Student: The target is the S4 RNA-binding domain of tyrosine--tRNA ligase from Paracoccus denitrificans. Its site is an exposed strand edge with neighbouring helices and loops, met by a helix and a strand of an 82-residue minibinder.

Target sequence: LTVVQLLAQTGITASGKEAKRLIAEGGLRLNNEAVSDPQLAVDAALIGDGLKVSVGKKKHRMVQLG

Starting binder: SNLSAADLILITRAVVEPYREMVKRVKALGIKEPVRERGIIDVPLTSGSIQRVRAEIPYDPETGDMTFIIRRLPKEEELANQ

The predicted pose of the binder on its target:
């Protein structure tokens, strides 16, 4: 099970395409760590002693790319 | 004793549904300050066993960001959670 599949199959995102976009934008955190790999394998160990899922806004207004 | 990848989906989905209902309620009521909901949810697993989870859902209407926290609770012997 990949993190993309987790997001799409639980309804956190409407599709795998949206899940990939969210991850690429840095908008997904699991246990306060940003997910950068859409192929990240996940299983029930992810829950551990607590699973926190955060889907946040991008740093859109703060982006100053060189 | 082992949770499967399908069980992870079932547990997580069980929290996403009340998250969405809470967001609908907050919007319908015009609430502008942060709220936090918590509850215990009984999740039927693929094995047929029930996994109890504690869900916490802090929500800030100004950002609209999704956050939820899921903890598995021990399998209860009778009345242990009371």
């Amino acid at each position: 099970l990949t993190v993309v599949q987790l997001l799409a199959q639980t309804g956190i995102t409407a599709s795998g395409k949206e899940a990939k976009r969210l991850i690429a934008e840095g908008g997904l955190r699991l246990n306060n760590e940003a997910v950068s790999d859409p192929q990240l394998a996940v299983d029930a160990a992810l829950i551990g002693d607590g699973l926190k899922v955060s889907v946040g806004k991008k740093k859109h207004r703060m982006v100053q790319l060189g | 004793s082992n949770l499967s990848a399908a069980d992870l989906i079932l547990i997580t989905r069980a929290v996403v549904e009340p998250y969405r209902e809470m967001v609908k309620r907050v919007k319908a009521l015009g609430i502008k300050e942060p709220v936090r909901e918590r509850g215990i949810i009984d999740v039927p697993l693929t094995s047929g066993s029930i996994q109890r989870v504690r869900a916490e859902i802090p929500y800030d209407p100004e950002t609209g960001d999704m956050t939820f926290i899921i903890r598995r609770l021990p399998k209860e012997e009778e009345l242990a959670n009371q």

Tutor: Every structure and outcome here is a prediction, with no measurement behind it. Each round makes replacements in the working design, the best binder so far.

Student: Binder helix residue L8 rests against target L6, V42, D43 and I47, and strand residue F68 against target I12 and V53. Are L8K and F68I a help, a hindrance, or neither?

Tutor: A large predicted hindrance. K8 hydrogen-bonds to the target's D43 backbone and meets L46, while I68 keeps its backbone bond to target V53 but loses the packing there. A charge in a greasy patch and a missing ring could each hurt.

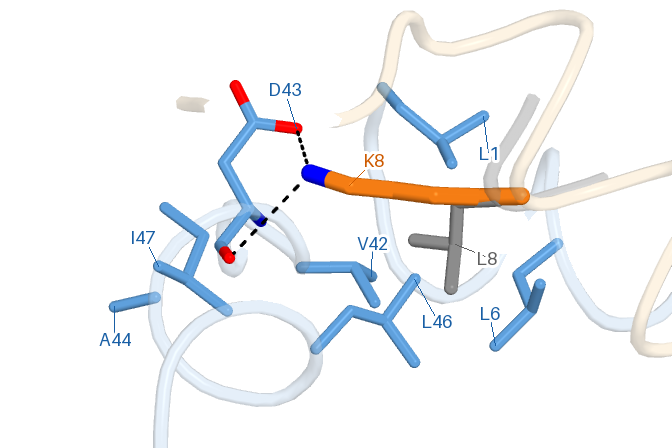
L8K near target L6, D43, L46 and I47, with the old side chain gray, the new one orange and target residues blue. The close-ups each come from a single predicted structure, whose polar contacts are dashed; the text follows the consensus of the predictions, so the two can differ.

Student: Binder V16 lies against target G11 and I12. V16E: good idea or bad idea?

Tutor: Bad idea; predicted binding drops sharply. Of those two, E16 touches only G11. A carboxylate probably sheds water here without finding a compensating partner.

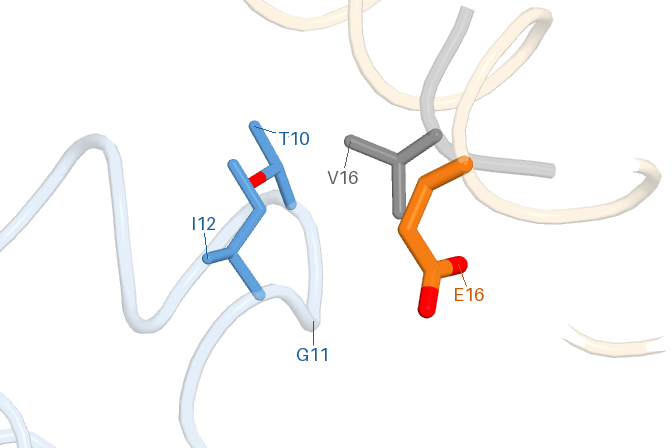
V16E beside target T10, G11 and I12.

Student: Further along the helix, binder R20 hydrogen-bonds to the backbone of target G11. True or false: R20W strengthens binding.

Tutor: False; modelled binding is essentially unchanged, so R20 stays. Tryptophan bonds to the same backbone, suggesting the charge is dispensable.

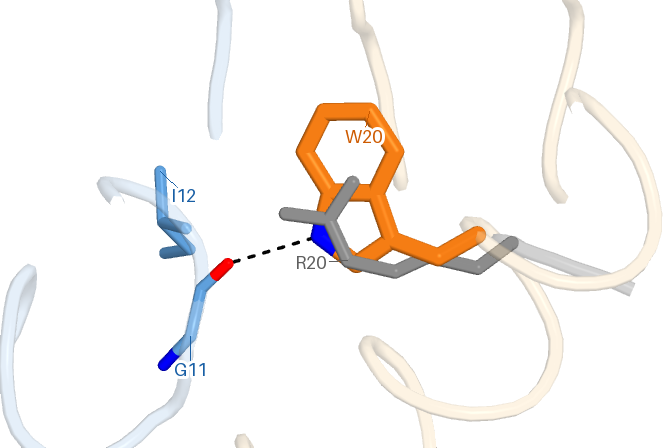
R20W beside target G11 and I12.

Student: Binder strand residue M66 touches target I12 and V55, while loop residue A80 has no lasting contact. Your verdict on M66A with A80D?

Tutor: A predicted help, and both enter the working design. A66 retains only the backbone bond to target V55, D80 stays uninvolved, and binder T67 gains a hydrogen bond to target S54. A smaller side chain may let the strands settle together, though neither replacement is tested alone.

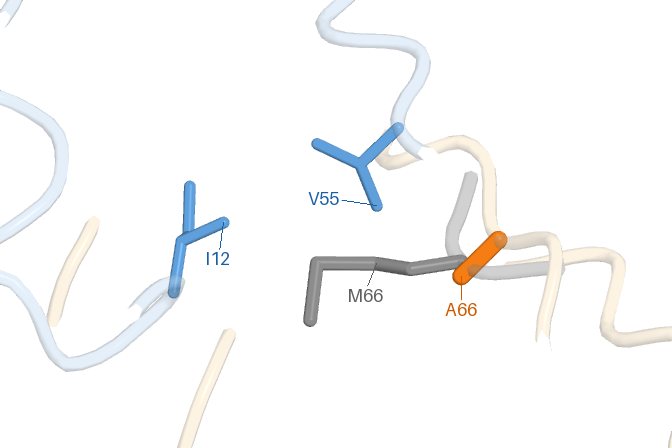
M66A beside target I12 and V55.

Student: Binder A66 has just that backbone bond, and helix residue V26 is off the interface. Is V26R with A66K a good idea?

Tutor: A bad one; computed binding falls steeply. K66 keeps the bond and R26 finds no partner, but binder D65 leaves target G56, and T67 loses its bond to target S54. Lysine may disturb the strand pairing, or arginine the binder's fold.

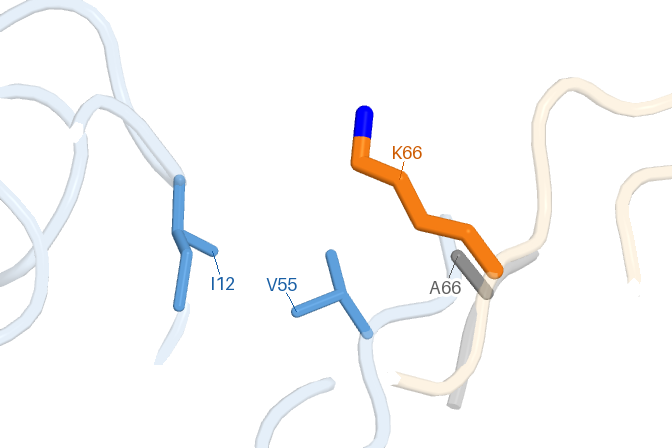
A66K beside target I12 and V55.

Student: Binder loop residue L3 grazes target A44 and I47, and helix residue A5 touches target L1. True or false: L3M with A5W improves binding.

Tutor: False; expected binding holds steady, and neither is kept. M3 remains marginal. W5 adds target L6 and V42, but binder I9 loses target L1, so the changes may cancel.

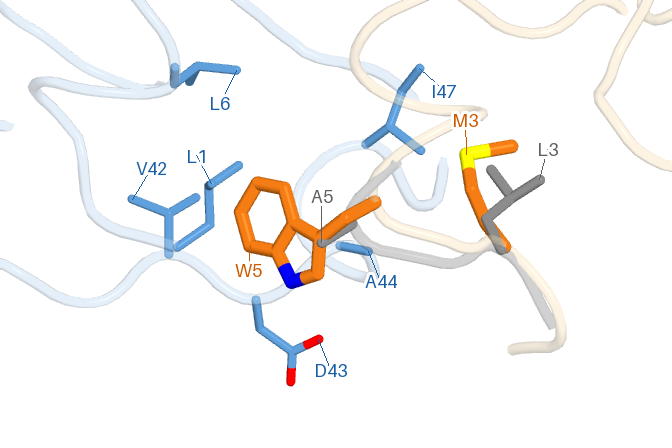
A5W and L3M near target L1, L6, V42, A44 and I47.

Student: Binder F68 sits against target I12 and V53. Does F68V alone help or hinder?

Tutor: It hinders predicted binding greatly. The backbone bond to target V53 survives, but both packing contacts vanish. Valine appears too short to cover this nonpolar surface.

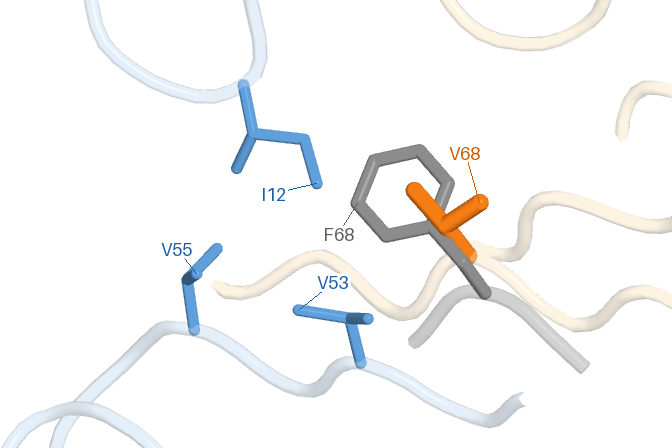
F68V beside target I12, V53 and V55.

Student: Binder helix residue R13 bonds to the target's Q9 backbone and touches T10. Good idea or bad to pair R13F with F68I, replacing that same ring?

Tutor: Bad; modelled binding is far weaker. F13 keeps target T10 but cannot donate the side-chain hydrogen bond, I68 loses packing with target V53, and binder I9 loses target L6 and T10. Either replacement could be responsible.

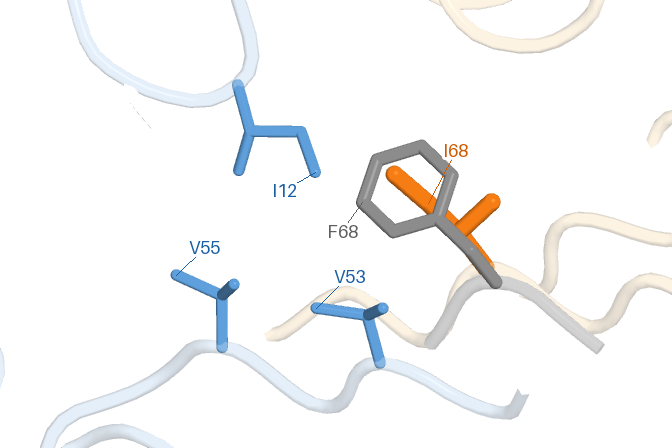
F68I beside target I12, V53 and V55.

Student: Binder S1 has no stable contact, and helix residue T12 touches target T10. True or false: S1W with T12N strengthens binding.

Tutor: False; predicted binding gets much weaker. W1 reaches target I47 and G50, and N12 adds target L6, so contacts alone don't explain it. Burying a polar amide may be costly.

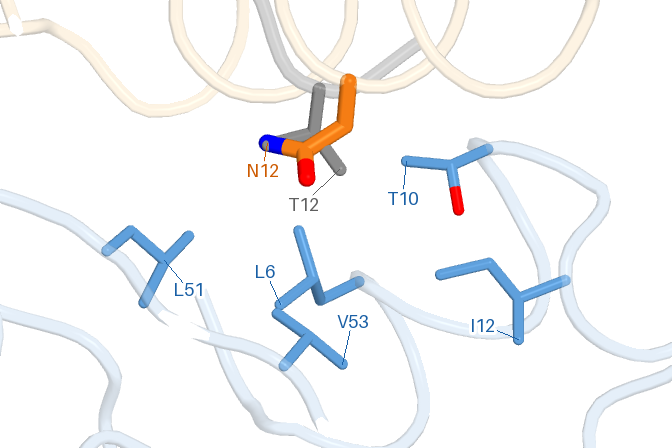
T12N among target L6, T10, I12, L51 and V53.

Student: Binder V16 now touches target T10 and I12, and F68 target I12 and V53. Your verdict on V16I with F68Y?

Tutor: A major hindrance, as computed. Y68 preserves the ring's contacts, I16 loses target T10, and binder R13 loses its bond to target Q9. There may be little room for the added hydroxyl or methyl.

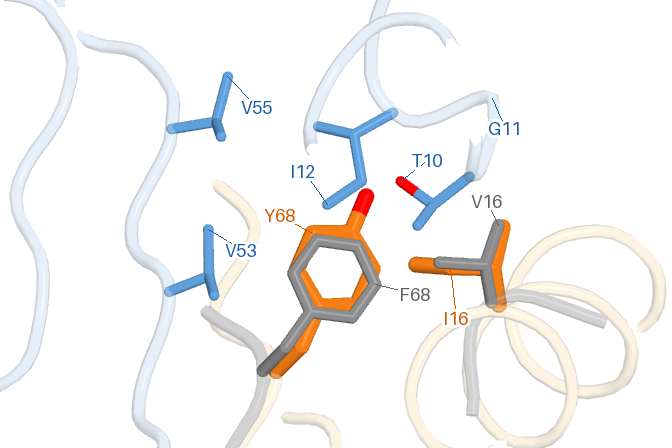
F68Y and V16I near target T10, I12 and V53.

Student: Binder T12 still touches only target T10. T12I: good idea or bad?

Tutor: Good idea; predicted affinity rises, and it joins the working design. Binder I12 contacts target L6, T10, I12 and L51. Exchanging a hydroxyl for hydrocarbon probably suits this largely nonpolar pocket.

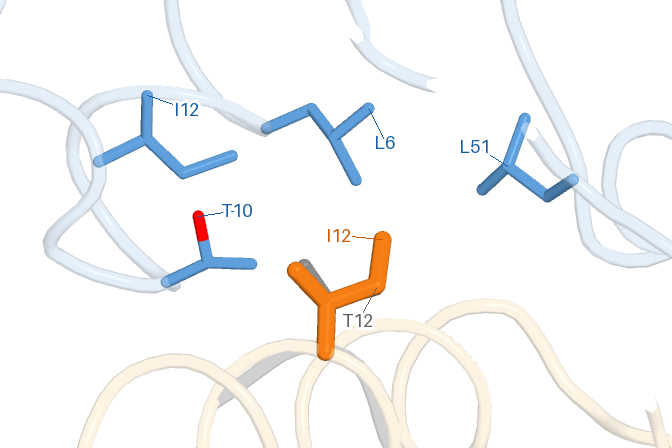
T12I among target L6, T10, I12 and L51.

Student: Binder V16 now only brushes target T10, G11 and I12. Strand residue R72 touches target I47 and bonds to the G48 backbone. True or false: V16L with R72S improves binding.

Tutor: False; computed binding gets weaker. L16 engages all three neighbours, but binder I12 loses target I12 and L51, and S72 hardly reaches its partners. Leucine may prop the helix away, or serine may be too short.

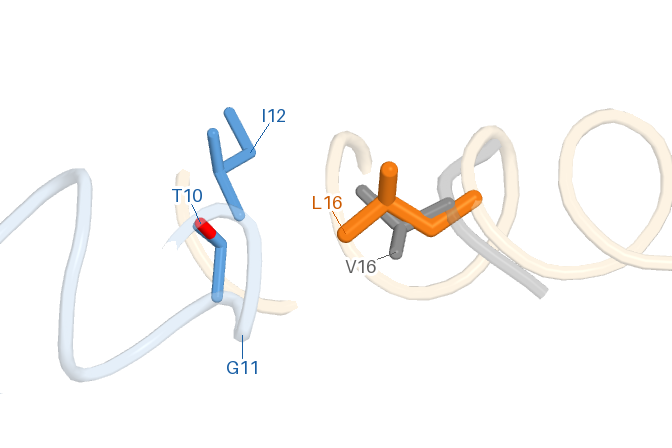
V16L beside target T10, G11 and I12.

Student: Binder L8 now meets target L6, A44 and L46, while R72 holds target I47 and G48. Are L8G and R72S a help or a hindrance?

Tutor: A severe predicted hindrance. Both new residues only skim the target. Glycine removes a hydrophobic side chain and may loosen the helix, on top of any cost from serine.

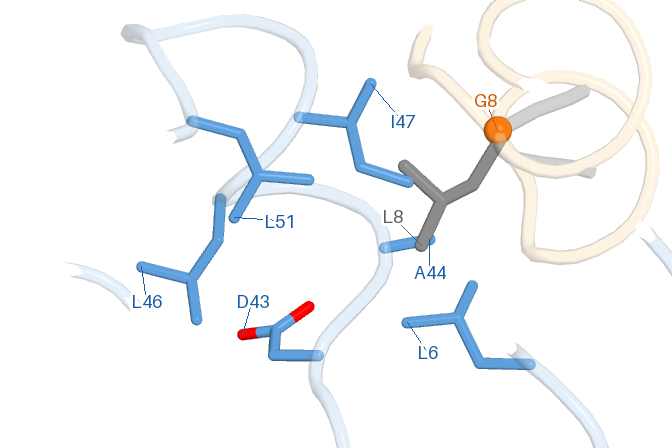
L8G near target L6, A44, L46 and I47.

Student: With binder L8 in that patch and F68 against target I12 and V53, is L8V with F68W a good idea?

Tutor: A bad one; expected binding drops a long way. W68 adds target V55, but V8 touches only target I47, and binder I12 loses target I12. Valine may underfill its space while tryptophan crowds its neighbours.

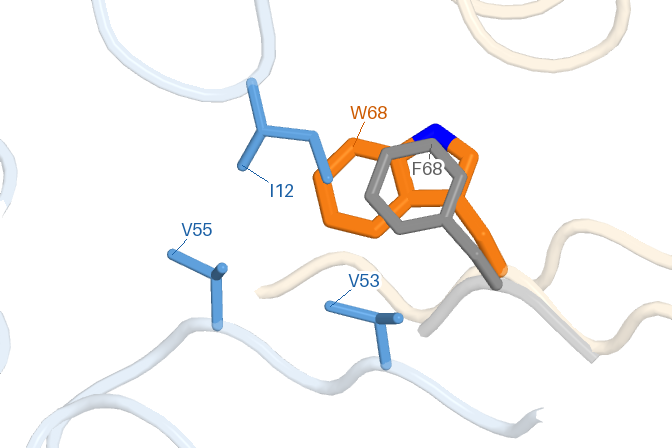
F68W beside target I12, V53 and V55.

Student: Binder loop residue T63 has no regular partner, whereas L8 has target L6, A44 and L46. True or false: L8I with T63D strengthens binding.

Tutor: False; modelled binding is much weaker. I8 shifts to target L1, D43 and I47, binder I11 and R72 lose target I47, and D63 merely grazes target K58. Branching nearer the backbone may fit position 8 poorly, though aspartate could contribute.

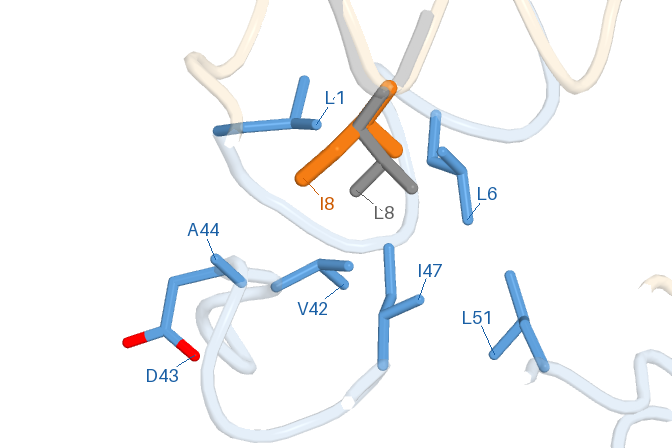
L8I near target L1, L6, D43 and I47.

Student: Binder loop residue S4 brushes target A44, and binder I12 meets target L6, T10, I12 and L51. Do S4T and I12V help, hinder, or neither?

Tutor: Neither, really, in the prediction, so the working design stands. T4 stays peripheral and V12 keeps only target T10. Nonpolar character may matter more at position 12 than reach.

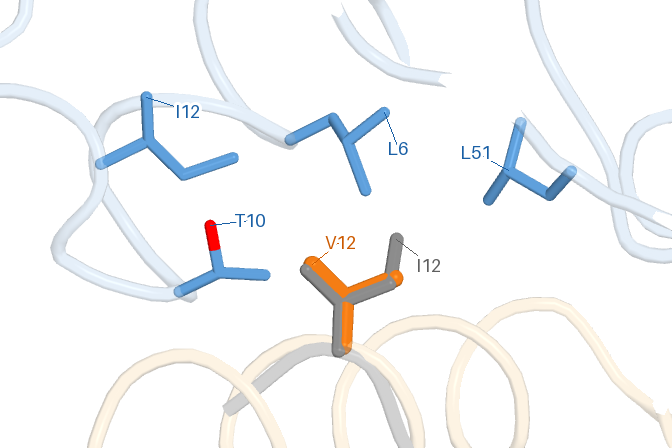
Binder I12V among target L6, T10, I12 and L51.

Student: Binder F68 covers target I12 and V53, while I69 lightly touches target L51 and K52. F68W with I69H: good idea or bad?

Tutor: Bad; predicted binding falls heavily. W68 adds target V55 and H69 settles against target K52, so the contacts offer no explanation. Both designs with tryptophan at 68 fare poorly, hinting that it is oversized.

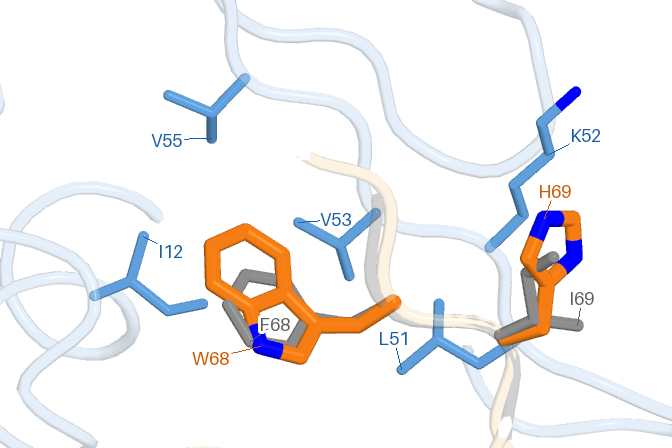
F68W and I69H near target I12, L51, K52, V53 and V55.

Student: Binder T67 touches target K52 and hydrogen-bonds to S54, while P58, on another binder strand, has no steady partner. True or false: P58I with T67I strengthens binding.

Tutor: True, predicted binding improves, and both are kept. I58 meets target M62 and L65, and I67 gives up the hydrogen bond but lies against target K52, S54 and M62. Binder P34 also reaches target R61 and L65. Together the replacements seem to extend the hydrophobic interface.

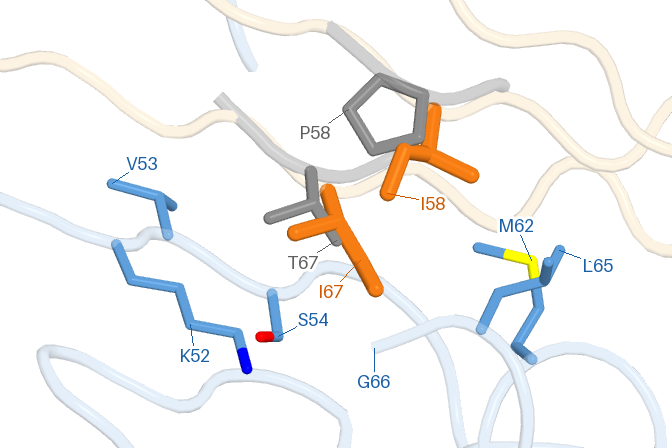
T67I and P58I near target K52, S54, M62 and L65.

Student: Which design comes out best overall?

Tutor: The one carrying T12I, P58I, M66A, T67I and A80D. It is predicted to bind far better than the start, with a confidently modelled interface.

Its sequence: SNLSAADLILIIRAVVEPYREMVKRVKALGIKEPVRERGIIDVPLTSGSIQRVRAEIIYDPETGDAIFIIRRLPKEEELDNQ

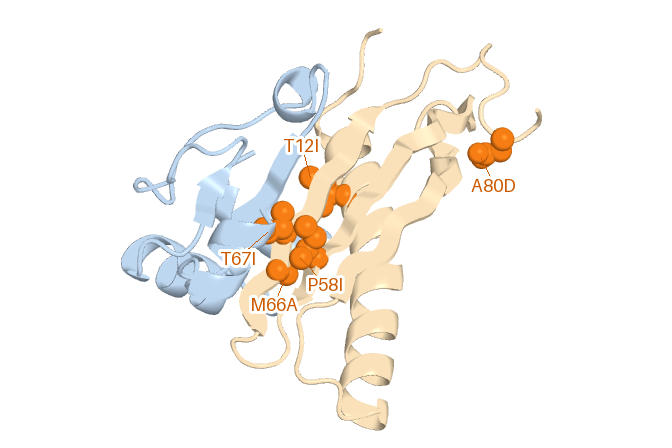
The final complex, with the target pale blue, the binder pale orange and side chains that differ from the start as orange spheres.

Student: What does this target want from a binder?

Tutor: The predictions favor a strand whose positions 66, 68 and 70 pair with the backbone of target V55, V53 and L51, with phenylalanine at 68. On the binder helix they favor leucine at 8, isoleucine or probably valine at 12, and valine at 16. Side chains at binder 13, 20 and 72 supply hydrogen bonds to the target backbone. Alanine at 66 and isoleucines at 58 and 67, facing target M62, also look favorable, though each comes from a paired replacement.

The clearest things to avoid are glutamate at binder 16 and shrinking 68 to valine. Paired replacements also argue against larger rings at 68, a charge or altered shape at 8, asparagine at 12, lysine at 66 and serine at 72. Extra contacts alone do not reliably improve predicted binding; shape and polarity appear to matter more.